# Substitutions in a minibinder against an FrmR-family regulator

The target was a bacterial DNA-binding transcriptional regulator of the FrmR family.

Target sequence: MSSADCCGVESERRVERQNKDALTKRLNRIEGQVRGINRMVEEDRYCIDILTQVAAAKSALDAIALQLLESHAHGCVKQAIESGEGEAAIGELVTVVKRMVGG

Starting minibinder sequence: SNLTPPERKLRISQLKSLANAVKVLLKGAKIHLEIAKVLKEMTAKRMNAGYLTKPSFKAMKFAQDLIQEKKDEIAGHKQAIKEIEAEIAAL

Predicted structure:
């Protein structure tokens, strides 16, 4: 109950994560970055400066995605990949990575 | 070119902003490279466990191609930063 992996979990289920405090702090910082971008737009700031902050926020989100992927690579996702359902799990990961990275 | 002192200062500021933007893009490409490497490692584990299937080979090819694409992007960003910094130094 207190320890959970996302492997085999139905949609809308919740899992317990070991590094939740660190992830939440990083997400709160990203929230502030987005609010800062909104303020820069309201202030009619220089376009390249705004785009740089947009890129920084995207990179911060990608870093969270990497942390989540690494954190669960040898748990839920590893078990799905090594089981009879591994083909679907691999395909889903490819789809998500392709959309996230643009490849 | 014969920039006035204010024009030179503005141009340097613009180039520094551009270099900062490319440095952020470089950091993002490095994160994308690590994501692609994790996908490759997970796919390799499945193949090493004996699952030599069409989807596994497709995933491996995709991961390997993405790794190379991101390595090329990283090299391009590094070169662009070097060129921008050289332009600043010439002003």
């Amino acid at each position: 109950m207190s320890s959970a992996d996302c492997c085999g979990v139905e949609s809308e289920r919740r899992v317990e994560r070991q590094n939740k405090d660190a992830l939440t702090k990083r997400l709160n910082r990203i929230e502030g970055q987005v609010r800062g971008i909104n303020r820069m737009v309201e202030e009619d700031r220089y376009c390249i400066d705004i785009l740089t902050q947009v890129a920084a926020a995207k990179s911060a989100l990608d870093a969270i995605a990497l942390q989540l992927l690494e954190s669960h690579a040898h748990g839920c996702v590893k078990q799905a990949i090594e089981s009879g359902e591994g083909e679907a799990a691999i395909g889903e990961l490819v789809t998500v990575v392709k959309r996230m990275v643009g490849g | 070119s014969n920039l006035t002192p204010p024009e030179r200062k503005l141009r340097i500021s613009q180039l520094k902003s551009l270099a900062n933007a490319v440095k952020v893009l470089l950091k993002g490409a490095k994160i994308h490279l690590e994501i692609a490497k994790v996908l490759k490692e997970m796919t390799a584990k499945r193949m090493n466990a004996g699952y030599l299937t069409k989807p596994s080979f497709k995933a491996m090819k995709f991961a390997q191609d993405l790794i190379q694409e991101k390595k090329d992007e990283i090299a391009g960003h590094k070169q662009a930063i070097k060129e921008i910094e050289a332009e600043i130094a010439a002003l």

All structures and outcomes here were computed predictions, and none was checked by experiment.

Design 1. With V24E, the binder was predicted to hold the target far more tightly than the starting design did. On the binder's first helix, valine had rested against target T52, A55 and A56, and glutamate kept T52 and A56. Nearby, binder S17 gained contact with target Y46 and a hydrogen bond to D49, and the backbone of binder A21 bonded to target T52, although binder M42 lost target I81. The glutamate's own contacts did not explain the gain, which may have come from better seating of this stretch of helix. This became the working design.

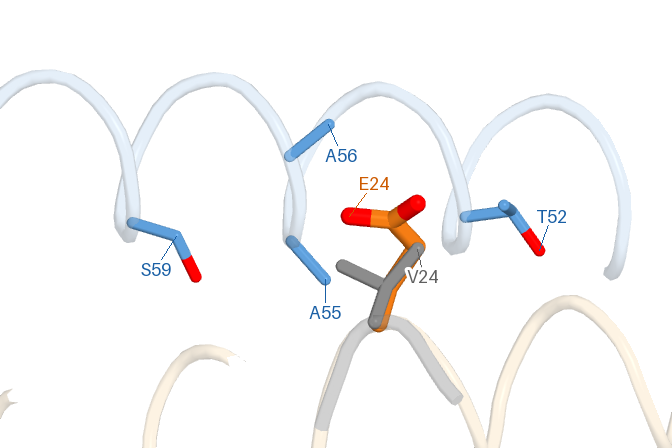
V24E, with the old side chain in gray, the new one in orange, and target T52, A55, A56 and S59 in blue. Here and below, any dashes link polar atoms that lie close in one sampled model; some don't hold up in repeat predictions, and the text doesn't count them.

Design 2. The binder carrying E34W and M42I was expected to bind about as avidly as the working design. Both positions lay on the first helix. Tryptophan leaned on target L66 just as glutamate had, while isoleucine kept methionine's contacts with target A73 and L93 and exchanged V77 for I81. Binder A49 also lost target E82. It looked like an even trade of nonpolar packing, and neither substitution was kept.

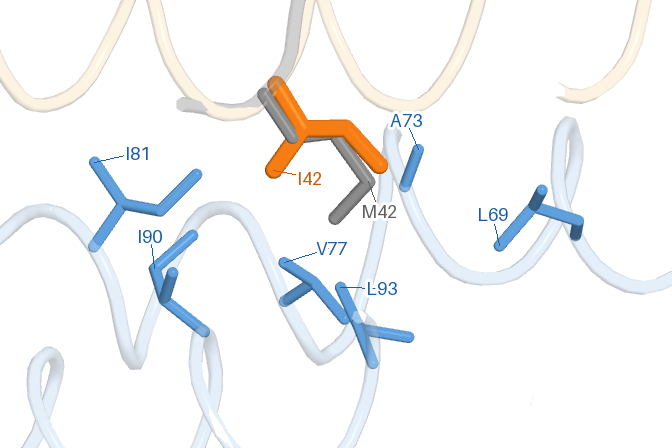
M42I among target L69, A73, V77, I81, I90 and L93.

Design 3. Against the working design, L66D lost heavily on predicted binding. The binder's L66, on its second helix, had lain against target V101, and with aspartate there the complex could not be modelled with confidence. A short, charged side chain would be costly to strip of water beside a valine, which probably accounted for the loss. Leucine stayed.

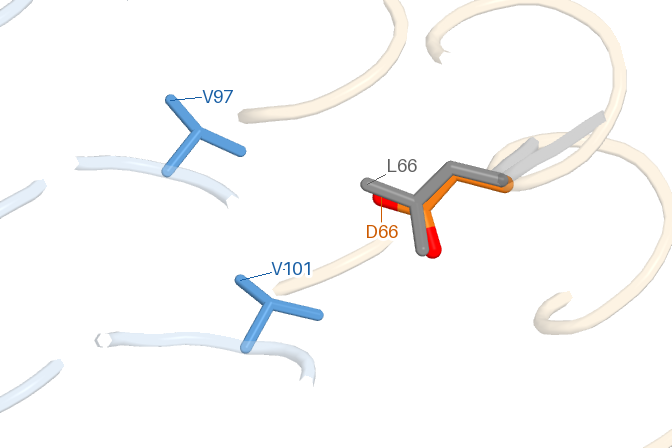
L66D laid onto the earlier design's pose, beside target V97 and V101.

Design 4. Once H32M was introduced, the binder was predicted to hold the target far more loosely. On the first helix, histidine had hydrogen-bonded to target D62 and made contact with both D62 and V101. The methionine variant had no reliable placement and was dropped. Methionine cannot donate a hydrogen bond from its side chain, so the likely cost was leaving the target's carboxylate without its partner.

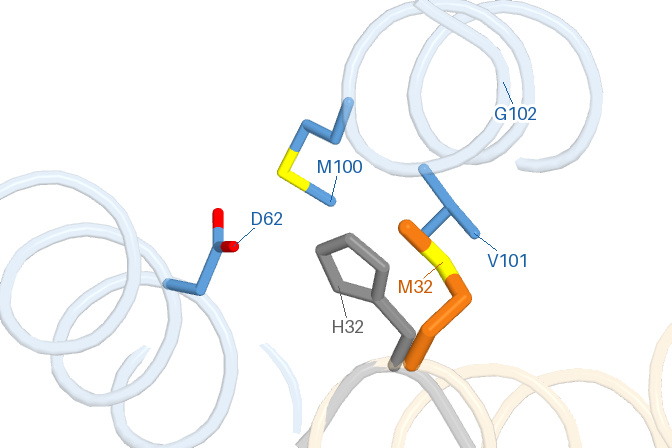
H32M superimposed on the earlier pose, with target D62, M100, V101 and G102.

Design 5. The binder with A21N and I31K was expected to bind much less avidly than the working design. Along the first helix, A21 had bonded through its backbone to target T52, and I31 had nestled among target S59, D62, A63 and L66. No dependable bound arrangement emerged for the variant. Forcing a charged lysine into the isoleucine's snug site was a plausible cause, even with target D62 nearby, but the asparagine's share could not be separated. Both were discarded.

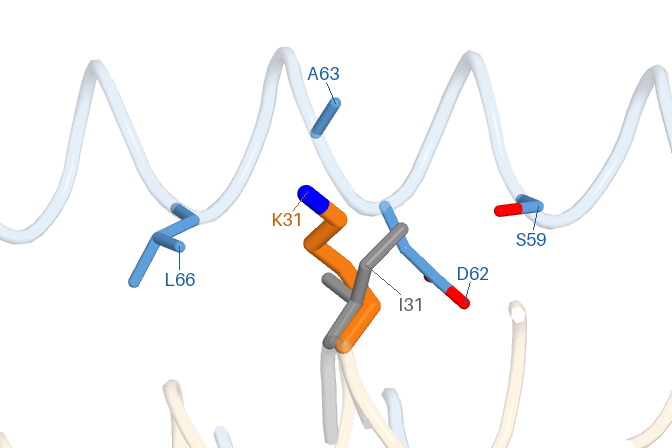
I31K with target S59, D62, A63 and L66.

Design 6. H32Y roughly tied with the working design on predicted binding. Tyrosine preserved histidine's hydrogen bond to target D62 and its packing against D62 and V101, and it added contact with M100 and a bond to that residue's backbone. In exchange, binder S17, A21 and L39 lost their respective links to target Y46, T52 and V97. Set beside methionine, this suggested that the site suited a ring able to donate a hydrogen bond. Histidine was retained.

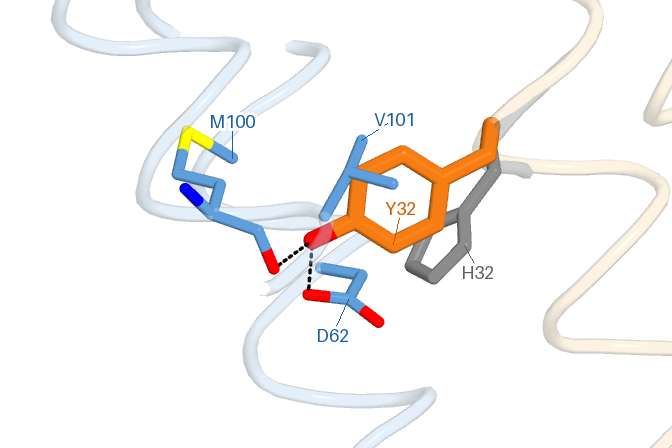
H32Y beside target D62, M100 and V101.

Design 7. With A21D and E24N together, the modelled binder held the target more loosely. Aspartate still hydrogen-bonded to target T52, as the alanine backbone had, but asparagine only grazed T52, where glutamate had lain against both T52 and A56. Binder S17 lost its hold on target Y46 and D49, and the backbone bond from binder G28 to target S59 disappeared. This part of the first helix seemed less well seated, though neither substitution could be blamed alone. The pair was dropped.

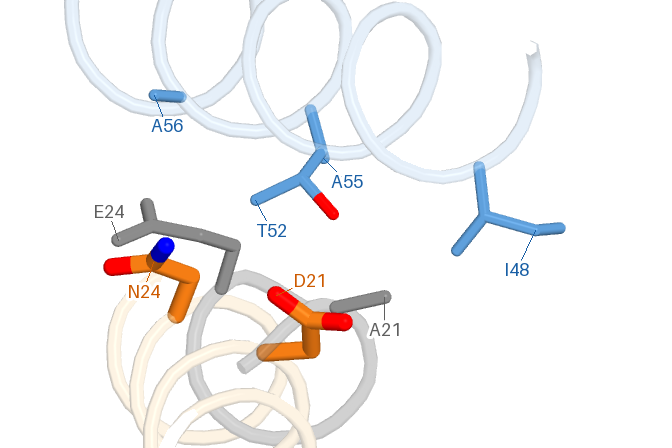
E24N and A21D with target I48, T52, A55 and A56.

Design 8. The H32L binder was expected to bind far less avidly than the working design. Leucine could not replace histidine's hydrogen bond to target D62, however suitable it might have seemed for target V101, and the variant could not be placed with any certainty. Since methionine had fared similarly and tyrosine had been tolerated, hydrophobic bulk alone appeared insufficient. These substitutions did not distinguish the value of the bond from that of the flat ring. Histidine again stayed.

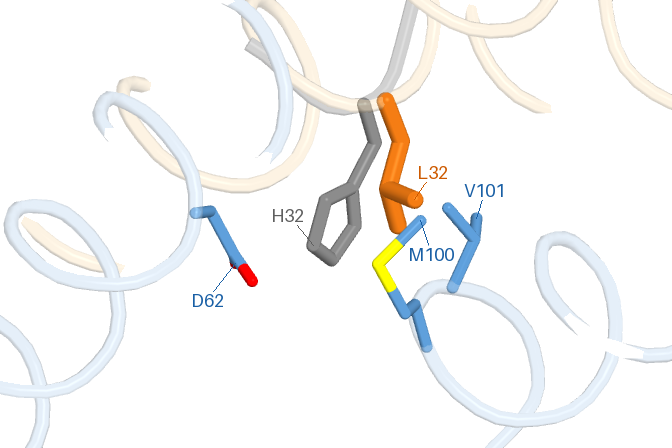
H32L overlaid on the earlier pose, near target D62, M100 and V101.

Design 9. Against the working design, R46A won by a wide margin on predicted binding. Late in the first helix, arginine had bonded to the backbones of target I81 and S83 and touched I81 and G86. Alanine sat against target I90 instead. Binder Y51 shifted its contact from target S83 to G86, and binder A49 lost target E82. A small nonpolar group probably fitted this spot better, with arginine's hydrogen bonds failing to repay the cost of confining a long, charged chain. R46A joined V24E in the working design.

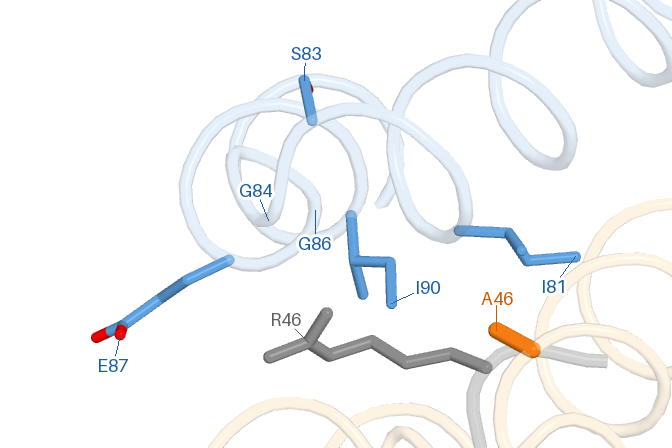
R46A among target I81, S83, G84, G86, E87 and I90.

Design 10. After L39R, the binder was predicted to grip the target much more weakly. Leucine had projected from the first helix into a wholly nonpolar patch formed by target L93, V94 and V97. The arginine variant gave no trustworthy model of the complex, presumably because those side chains offered nothing to compensate a buried charge. It was rejected.

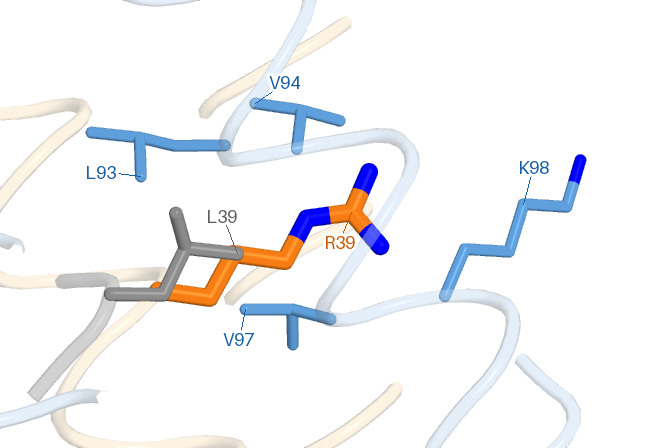
L39R with target L93, V94, V97 and K98.

Design 11. The binder bearing E24H was expected to bind less avidly than the working design. Histidine lay against target A55 and A56, whereas glutamate had met T52 and A56. Binder A21 and K27 picked up packing with target T52 and S59, respectively, but binder S17 lost target Y46 and binder G28 lost its backbone bond to target S59. Both losses had also accompanied A21D with E24N, hinting that position 24 influenced how the neighboring helix settled. Glutamate was kept.

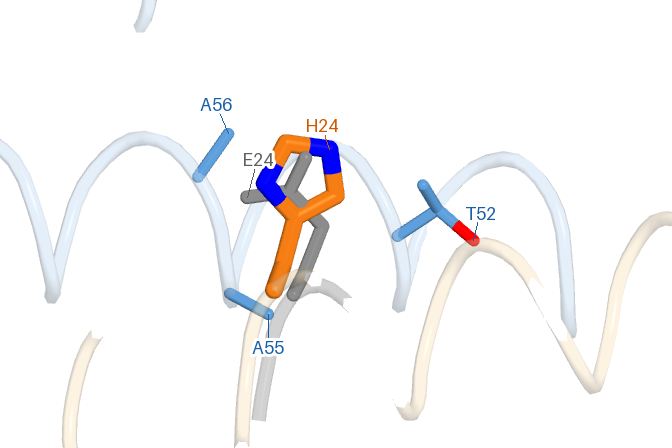
E24H beside target T52, A55 and A56.

Design 12. F62S lost to the working design on computed binding. From the second helix, phenylalanine had covered target V94 and K98, which serine scarcely reached. On the first helix, I31 also lost target L66, and I35 lost target L69 and V97. The large ring therefore seemed both to supply nonpolar contact and to support the adjacent helix's packing, and it stayed.

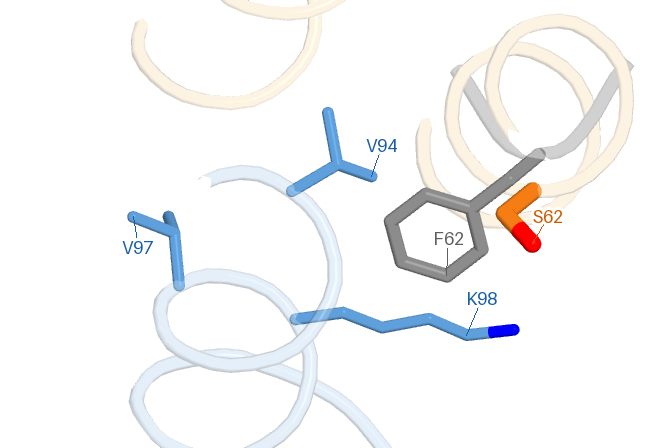
F62S with target V94, V97 and K98.

Design 13. With L39I in place, the binder was predicted to hold the target about as before. Isoleucine kept target L93 and V97 but gave up V94, while binder V38, Y51 and F62 gained contacts with target E70, A80 and V97, respectively. Taken with the arginine result, this suggested that the patch needed a hydrophobic side chain but tolerated different branching. The working design kept leucine.

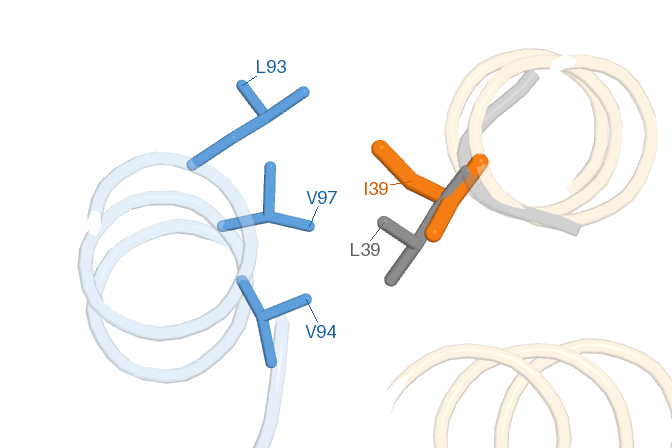
L39I against target L93, V94 and V97.

Design 14. The V38M binder was expected to bind about as avidly as the working design. Valine, on the first helix, had only brushed target L66, L69, E70 and A73, and the longer methionine made fuller contact with L69 and E70. However, binder I31 lost target L66 and binder I35 lost target L69. The extra reach apparently just redistributed the packing, and it was not carried forward.

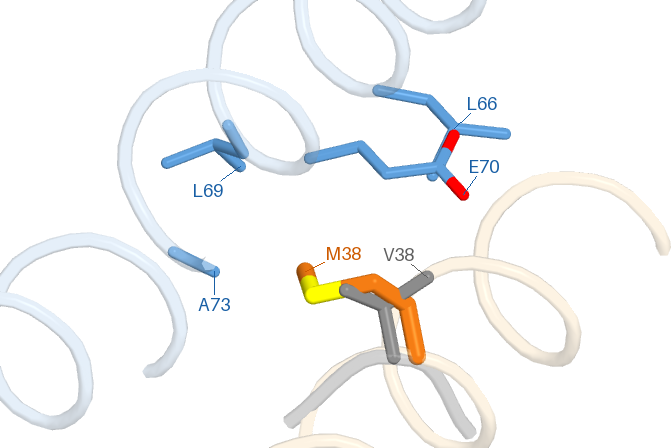
V38M near target L66, L69, E70 and A73.

Design 15. Against the working design, M42K with Y51Q came out behind on predicted binding. Methionine had touched target A73, V77 and L93, of which lysine kept only A73. In the binder's loop, tyrosine had rested on target G86 and E87, whereas glutamine bonded to the backbones of target I81 and G86 and touched I81 and G84. Binder T43 gained target I90 and binder L52 gained target E87, while binder E24 lost target T52. The lost hydrophobic packing at position 42 may have outweighed the new bonds, but neither substitution was tested alone. Neither was kept.

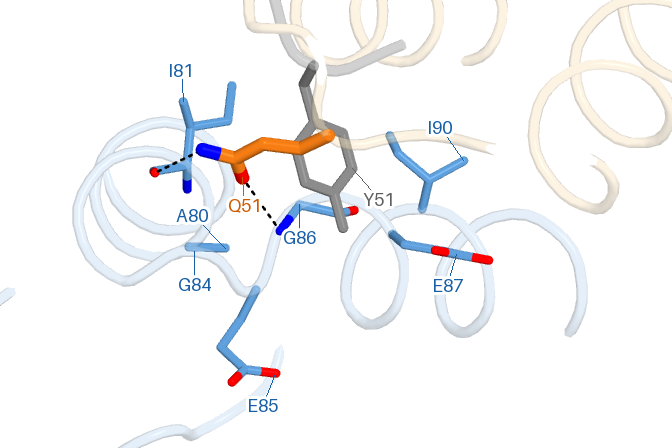
Y51Q with target A80, I81, G84, E85, G86, E87 and I90.

Design 16. Once K45M and S56I were made, the binder was predicted to hold the target more tightly. On the first helix, lysine had only skimmed target H74, while methionine lay against K78 and I81. On the second, serine had had no consistent partner, while isoleucine reached target E87 and I90. Binder E24 lost target T52. Extending the nonpolar surface around binder A46 was a reasonable explanation, although the credit belonged to the pair. Both entered the working design.

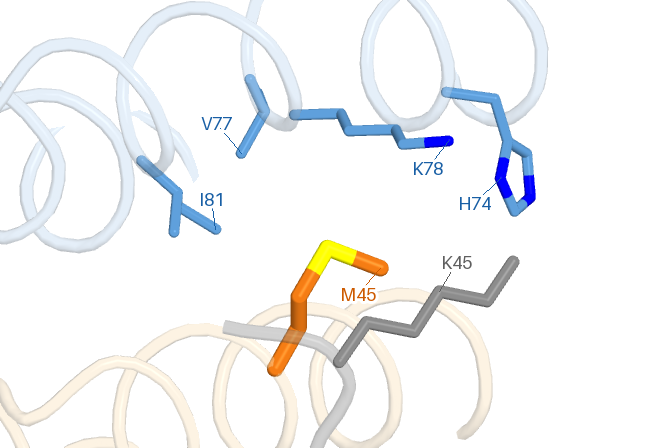
K45M beside target H74, V77, K78 and I81.

Design 17. The binder with L18F was expected to match the working design in avidity, or nearly so. Leucine and phenylalanine alike made only glancing contact with target I48 from this early part of the first helix. The larger ring found no additional packing and was not adopted.

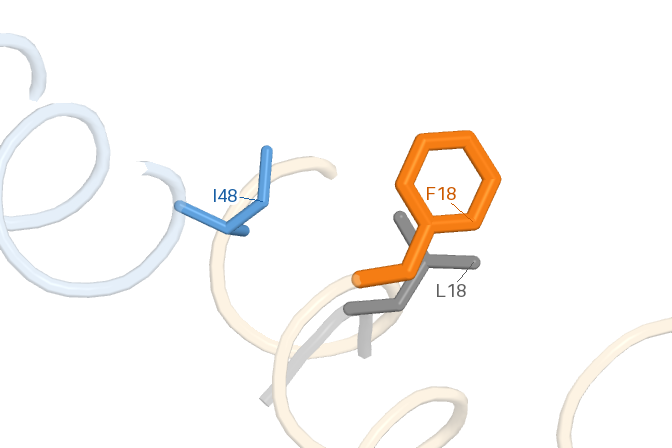
L18F near target I48.

Design 18. L25E came out about level with the working design on predicted binding. This first-helix position hardly reached target A55 with either side chain, so the new charge could probably remain in water. The working design was left unchanged.

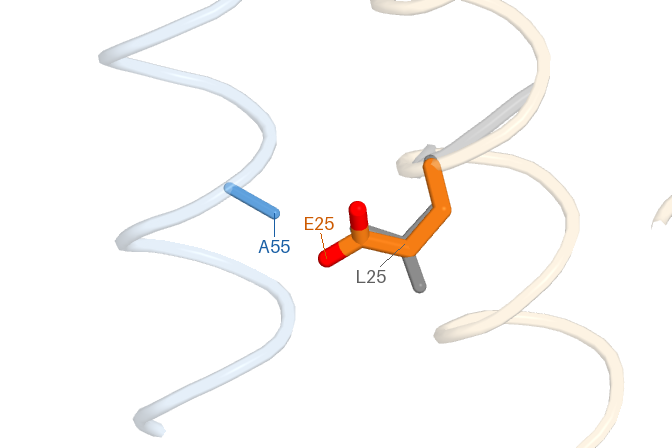
L25E near target A55.

The best design overall carried V24E, K45M, R46A and S56I. Its interface was modelled with confidence, and it was predicted to bind far better than the starting design.

Final sequence: SNLTPPERKLRISQLKSLANAVKELLKGAKIHLEIAKVLKEMTAMAMNAGYLTKPIFKAMKFAQDLIQEKKDEIAGHKQAIKEIEAEIAAL

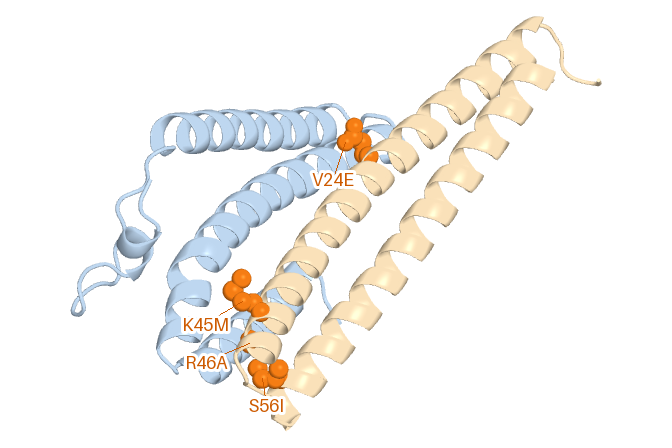
The whole final complex, with the target in pale blue, the binder in pale orange, and side chains that differ from the start as orange spheres.

The predictions favored a hydrophobic stripe along the binder's first helix, with I31, I35, L39 and M42 covering target A63, L66, L69, A73, V77, L93, V94 and V97. From the second helix, binder F62 and L66 added large nonpolar side chains against target V94 and V101. Near target I81 and I90, the preference was for a small alanine at binder position 46, accompanied by the nonpolar pair M45 and I56. Polar residues were favored at particular binder sites: histidine or tyrosine at 32 to bond with target D62, and glutamate at 24, though its advantage was not evident from its own contacts. Binder S17, G28, Y51 and T53 supplied further hydrogen bonds in the final model.

The predictions argued against arginine at binder position 39 or 46, aspartate at 66, a purely nonpolar chain at 32, and shrinking 62 to serine. Lysine at binder position 31 or 42 was also suspect, although each was seen only alongside another substitution. Conservative hydrophobic exchanges at binder positions 38 and 39, and changes at the peripheral positions 18 and 25, left predicted binding about where it was.